# Side-chain substitutions in a minibinder against a copper-binding protein

The target was a copper-binding protein from the candidate phyla of bacteria. Its binding site consisted of β-strands bearing several hydrophobic side chains, together with loops containing many polar and charged residues.

Target sequence: MRRPAALLLLVLTAGPLSAHAQPPRWRGTGVVVALLPAPSSLHATRPVVVLDHEPIAGLMDERMSMPFIAASADLFRGIAVGDRVVFALAETPDALLVVSLERRSP

Starting sequence of the 72-residue minibinder: MSEEEKKEKILRRFAKRLARQLFYGAEAEELEEKQEEIYEVAKEFPPSDSAEELFKIIELLREKGILPPPPQ

A model of the two together, with the target as the first chain:
């Protein structure tokens, strides 16, 4: 005897709660000005990198020095202040994150 | 355009971008409020793209309560 499956479908509505870390939407280049693992004066719980960045196509059309929350302090491994870097930005509900940060050879 | 108008345009653009980075995820109305608050602080500084001026501005935003205090 088969019962209607409508109630089972309602249970699946709890599934989409996963925070969607969007894929990286923008890439940029710049120079590392500061590496601030948490806690810091800029953020209590999240790491911050300050980048003197070139214009970022589709996002920022000017060179600026701006703070960015980093997805993880592990991204700072092998990075020093003054390094030229390539980075990627991803959008989340509460932050525009640096999700990759790689030293670029001079 | 006068020098004062050029400075204001630069400072308002700076404030808009800094607000987006410091208050990302806030509603548009809140972002506009933060832009104005940052502009009022930043206009006391020379226009600059240097990190030194950025950190001075951020420290003053914290003193005025525009940014929450750092962790203990």
């Amino acid at each position: 005897m088969r019962r209607p499956a409508a109630l089972l479908l309602l249970v699946l509505t709890a599934g989409p709660l996963s925070a969607h870390a969007q894929p990286p939407r923008w890439r940029g280049t710049g120079v590392v000005v500061a590496l601030l693992p948490a806690p810091s004066s800029l953020h209590a719980t999240r790491p911050v990198v300050v980048l003197d960045h070139e214009p970022i196509a589709g996002l920022m059309d000017e060179r600026m020095s701006m703070p960015f929350i980093a997805a993880s302090a592990d991204l700072f491994r092998g990075i020093a202040v003054g390094d030229r870097v390539v980075f990627a930005l991803a959008e989340t509900p509460d932050a525009l994150l640096v999700v990759s940060l790689e030293r670029r050879s001079p | 355009m006068s020098e004062e108008e050029k400075k204001e345009k630069i400072l308002r653009r700076f404030a808009k971008r800094l607000a987006r980075q410091l208050f990302y995820g806030a509603e548009a109305e809140e972002l506009e409020e933060k832009q104005e608050e940052i502009y009022e602080v930043a206009k006391e500084f020379p226009p600059s793209d240097s990190a030194e001026e950025l950190f001075k501005i951020i420290e003053l935003l914290r003193e005025k309560g525009i940014l929450p205090p750092p962790p203990q």

Every structure and every effect on binding described here was predicted by computation, and none was measured. Each round made one substitution in the parent sequence, meaning the best design up to that point. Residues belong to the binder unless identified as the target's.

## Helix 1 and the binder's loops

Round 1 tested L18V in helix 1, where the leucine lay against target M66 and P67. The variant scored below the starting design and was set aside. It could not be placed reliably on the target, so any explanation is tentative, but valine may have been too short to cover both residues.

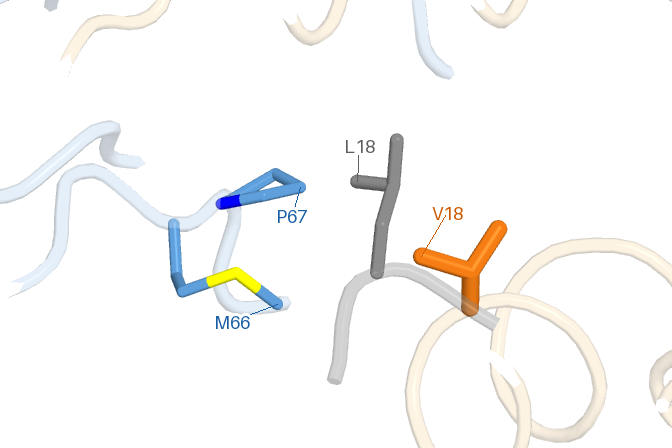
L18V beside target M66 and P67, with the old side chain in gray, the new one in orange and target residues in blue. Each close-up shows one of several predicted models, with close polar atoms joined by dashes; the description keeps to bonds found in a majority of the models.

Round 2 made D49I at a loop position where the aspartate only grazed target R63 and S65. The substitution was predicted to stabilize the complex greatly, and it entered the parent sequence. I49 formed a main-chain hydrogen bond with the backbone of target S65, while R20 gained contacts with target T92 and A95, and Q21 with target H43. P71 lost its contact with target P39. Being β-branched, isoleucine favors an extended backbone, which may have helped the loop pair with the target strand.

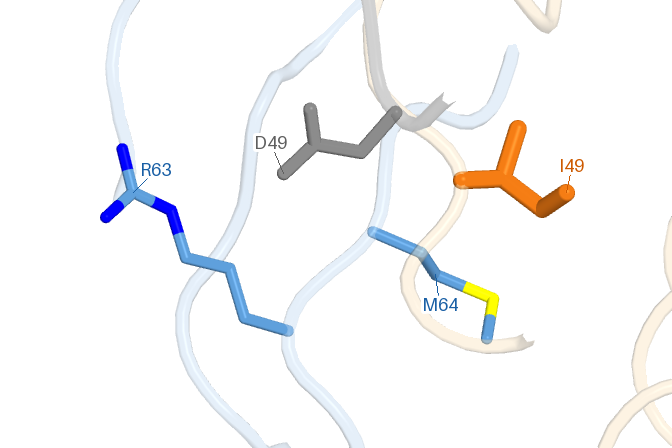
D49I with target R63 and M64.

In round 3, Y24Q replaced a loop tyrosine that touched target H43, R46, I69, D94 and A95 and hydrogen-bonded to that arginine. The change was predicted to be tolerated, without benefit, so Y24 stayed. Glutamine still met target I69 and D94 and formed a hydrogen bond to target H43, perhaps compensating for the lost ring.

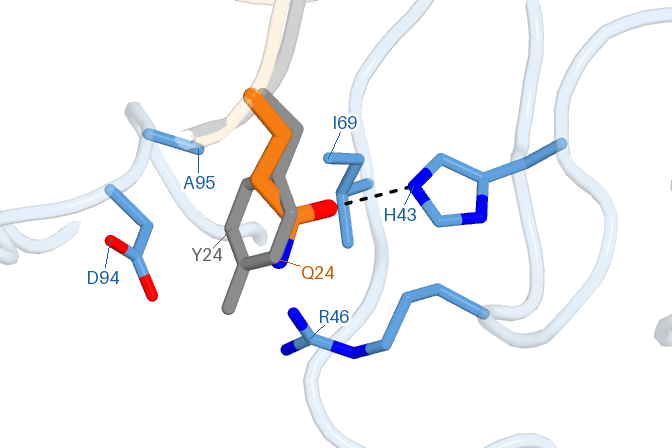
Y24Q among target H43, R46, I69, D94 and A95.

## Helix 3 and the surrounding contacts

Round 4 introduced L54V in helix 3, where leucine spanned target S65, M66 and P67. This variant was predicted to bind more weakly than the parent sequence. Valine reached only target S65, and S48 lost its hydrogen bond to the backbone of target R63. A shorter side chain apparently left the strand less well covered and loosened the neighboring binder loop.

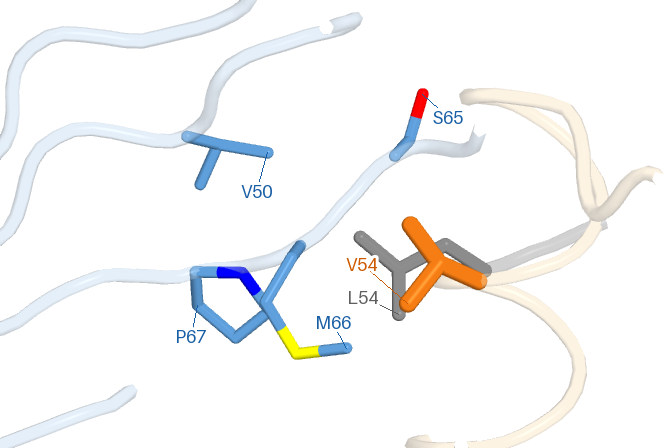
L54V facing target V50, S65, M66 and P67.

The adjacent F55 rested on target V33 and V50, and round 5 tested F55L. The variant scored below the parent sequence. Leucine made no lasting contact with the target, suggesting that the reach of the aromatic ring was needed to meet the two valines.

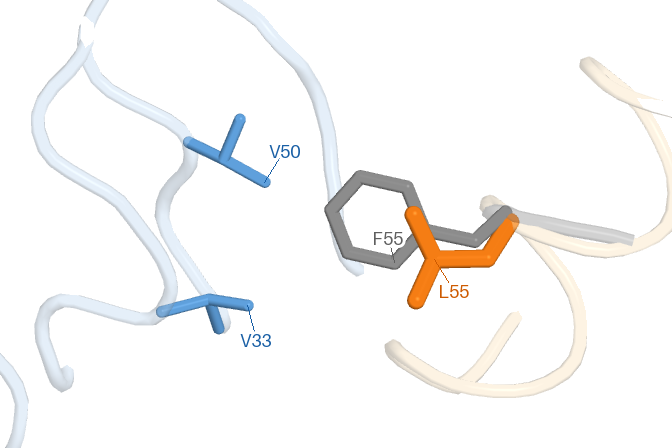
F55L near target V33 and V50.

Round 6 made R20H in helix 1. The arginine had formed a salt bridge with target E91, hydrogen-bonded to the backbone of target T92 and touched target A95. The variant scored about level with the parent sequence and was not adopted. Histidine bonded to the backbone of target D94 instead, so this edge of the site seemed to accept alternative polar contacts.

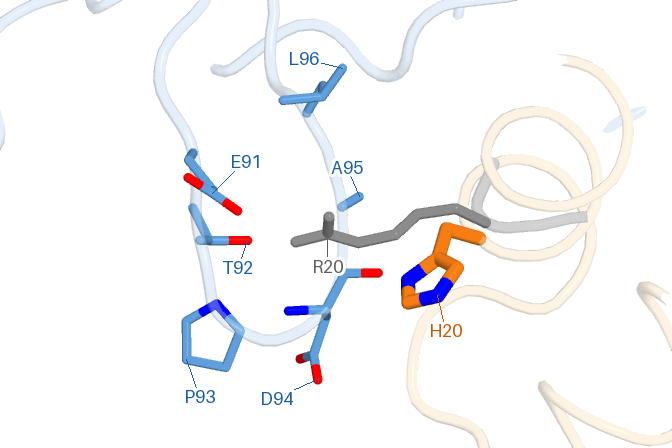
R20H alongside target residues E91 through L96.

Round 7 returned to the leucine covering target S65, M66 and P67, this time with L54T. The substitution was predicted to be severely damaging. Threonine touched target S65 and hydrogen-bonded to its backbone, but the other two contacts disappeared, as did the bond from S48 to target R63. The new hydrogen bond evidently did not repay the loss of hydrophobic packing.

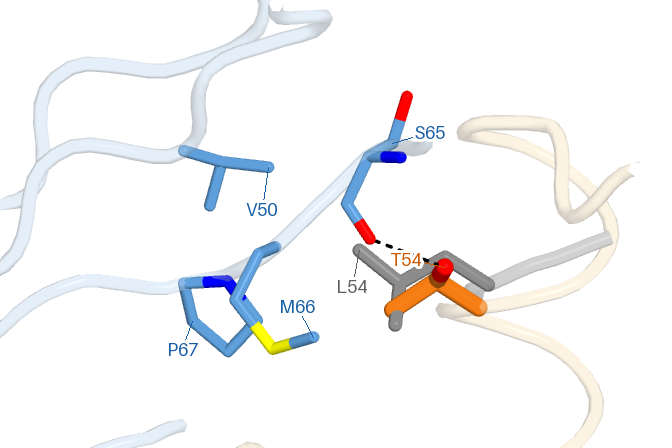
L54T with target V50, S65, M66 and P67.

In round 8, I58L altered a helix 3 residue that leaned on target L42. The predicted effect was neutral, and I58 was retained. Leucine made the same contact, which suggested that the branching of this hydrophobic side chain mattered little.

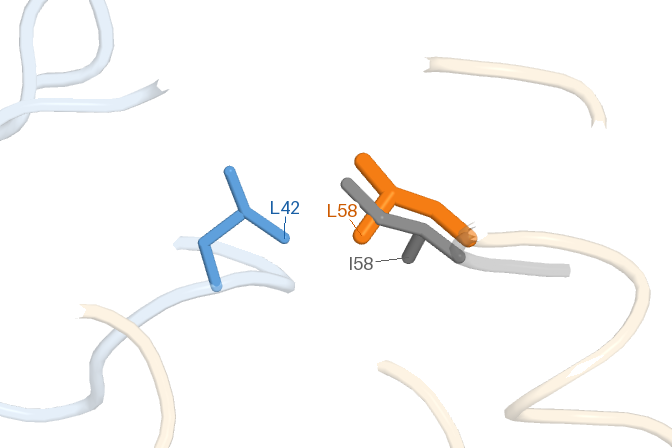
I58L next to target L42.

## Along the target strand from M64 to P67

Round 9 tested I49R at the residue whose backbone paired with that of target S65. Weaker binding was predicted. Arginine formed a salt bridge with target E62, but the backbone pairing was lost, along with the hydrogen bonds from S48 to target R63 and from Q21 to target H43. An ion pair was probably worth less here than a well-aligned loop.

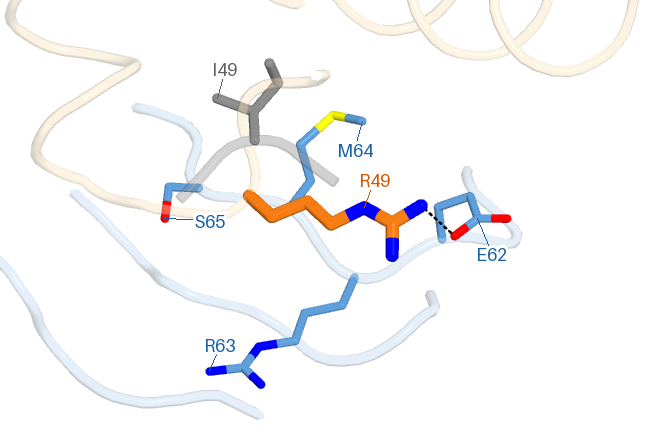
I49R beside target E62, R63, M64 and S65.

With L54S, round 10 put serine in place of the leucine lying across target S65, M66 and P67. The variant scored far below the parent sequence, and its position on the target was uncertain. Taken with valine and threonine, serine suggested that shortening this side chain was costly and that adding polarity cost still more.

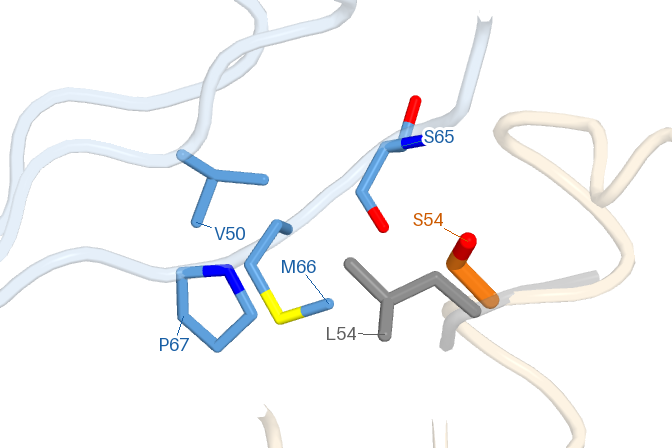
L54S superimposed on the pose of the parent sequence, with target V50, S65, M66 and P67.

Round 11 made F14L in helix 1, where the ring sat against target M64 and M66. This was predicted to destabilize the complex severely. No dependable bound arrangement emerged, leaving the new contacts unknown. Aromatic rings associate favorably with methionine, and the smaller leucine may have been unable to replace that interaction.

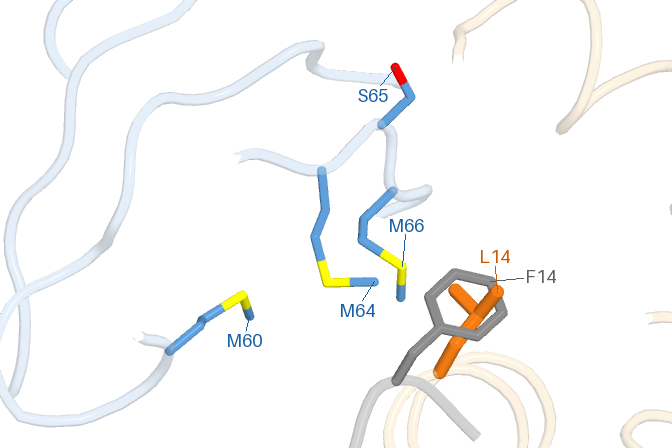
F14L near target M60, M64, S65 and M66.

Round 12 repeated L18V, now in the parent sequence carrying I49, where L18 still contacted target M66 and P67. Once again the substitution was predicted to be damaging. Valine kept target M66 but lost target P67, consistent with insufficient reach. New contacts from Q21 to target L96 and from I49 to target M64 apparently did not make up the difference.

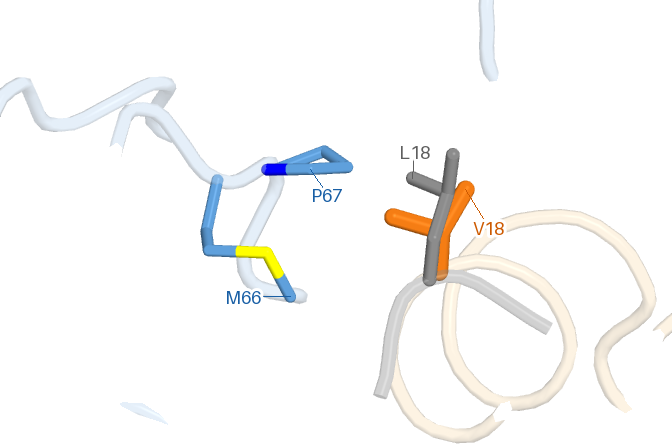
L18V with target M66 and P67.

## The rim of the interface

In round 13, R17N replaced a helix 1 arginine that lay along target L59, M60 and M66 and hydrogen-bonded to the backbone of target L59. The variant was predicted to bind more tightly and became the parent sequence. Asparagine touched target M66 and L96, while R13 took over the bond to target L59 and gave up a salt bridge with target D61. R20 also gained contact with target L96, and S48 with target E62. A short, neutral residue may have let the flanking arginines settle with less crowding or repulsion.

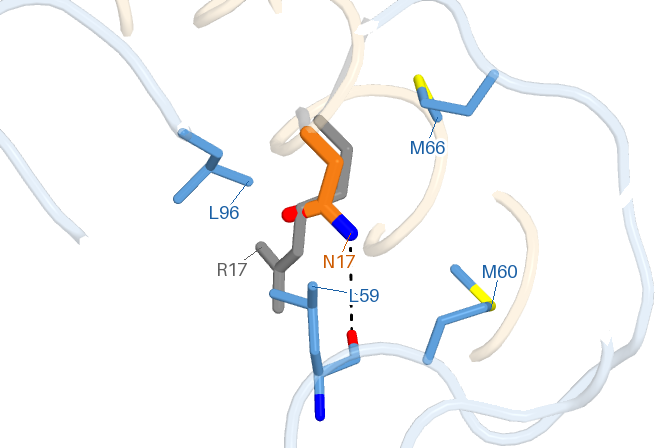
R17N among target L59, M60, M66 and L96.

Round 14 tried I49Q at the loop position paired with target S65. It scored far below the new parent sequence. The backbone hydrogen bond survived, showing that this bond alone could not account for the advantage of isoleucine. N17 exchanged target L96 for target M60, S48 left target E62, and P71 left target S41. These shifts did not clearly explain so large a penalty, although aspartate, arginine and glutamine together pointed to a preference for a hydrophobic, β-branched residue.

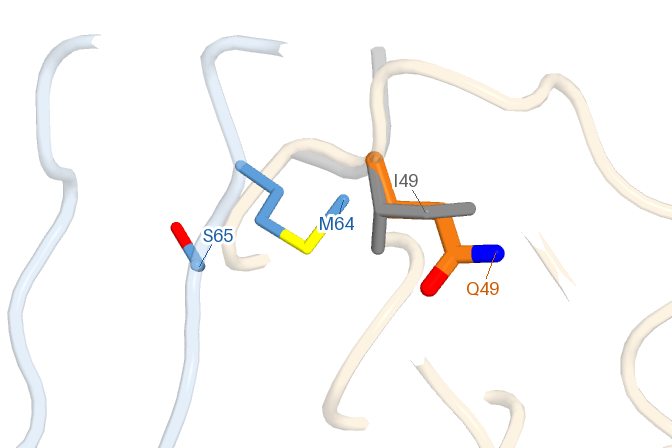
I49Q beside target M64 and S65.

Round 15 applied N17K to the asparagine touching target M66 and L96. The substitution was predicted to destabilize the complex. Lysine kept both contacts and added target L59 and M60, but R13 lost target M60 and S48 lost target E62. Like arginine, lysine is long and positively charged, and it may have gained its contacts at its neighbors' expense.

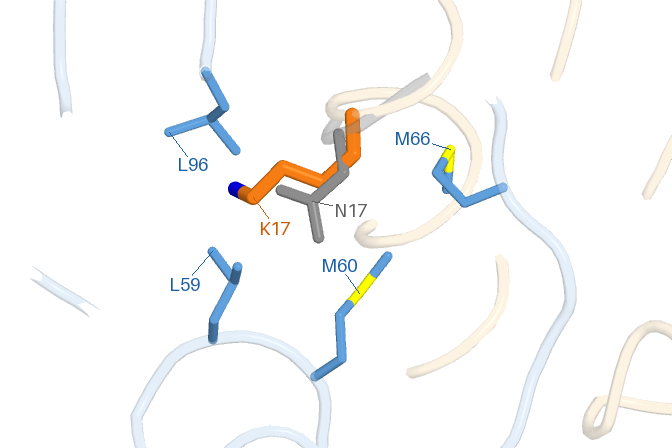
N17K with target L59, M60, M66 and L96.

In round 16, R62K changed the helix 3 arginine that hydrogen-bonded to the backbone of target S41. Much weaker binding was predicted, although the charge was conserved. Lysine scarcely reached that serine, and P71 lost contact with target S41 and A44. The guanidinium group probably served as an anchor that also held the binder's tail against this target loop.

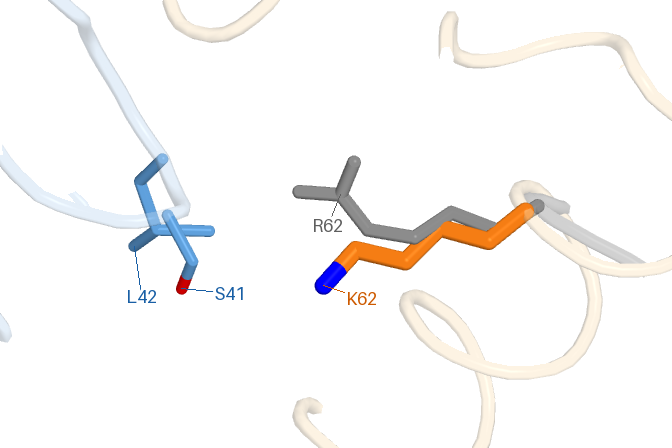
R62K near target S41 and L42.

Round 17 made P47I in the loop before helix 3, where proline had only brushed target E62 and M64. The substitution was predicted to be advantageous and was kept. Isoleucine packed against target E62, taking over that contact from S48. It may have covered the nonpolar part of the glutamate better, or the removal of proline may have relaxed the loop.

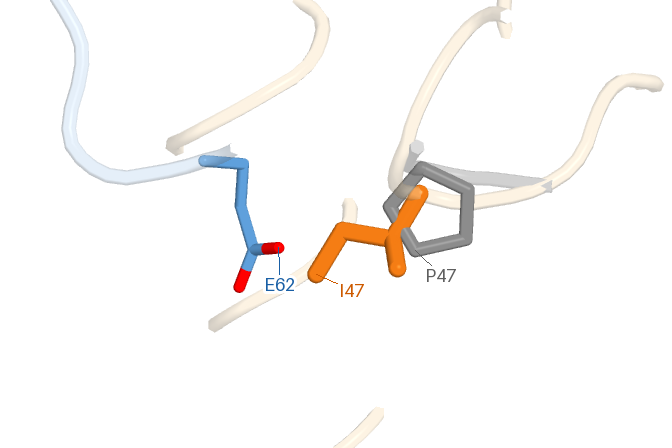
P47I beside target E62.

## The whole interface

The best design carried D49I+R17N+P47I and scored far above the starting design, with a confidently predicted interface.

Its sequence was: MSEEEKKEKILRRFAKNLARQLFYGAEAEELEEKQEEIYEVAKEFPISISAEELFKIIELLREKGILPPPPQ

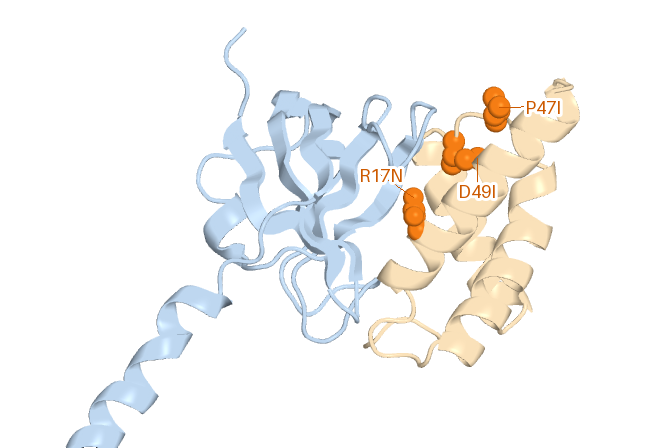
The final complex, with the target in pale blue, the binder in pale orange and the side chains that differ from the start as orange spheres.

The predictions favored a binder that covered the target strand from M64 to P67 with substantial hydrophobic side chains: phenylalanine at position 14 and leucines at 18 and 54, with F55 extending the patch to target V33 and V50. In the adjoining loop they favored isoleucine at 47, against target E62, and especially at 49, which in the best design touched target M64 and paired with the backbone of target S65. At the rim they preferred a short, neutral asparagine at 17 and an arginine at 62 to reach target S41. Positions 20, 24 and 58 each tolerated the one alternative tried.

The changes to avoid, according to these predictions, were smaller side chains in the hydrophobic patch, particularly polar ones at 54, charged or polar residues at 49, long cationic residues at 17, and lysine in place of arginine at 62.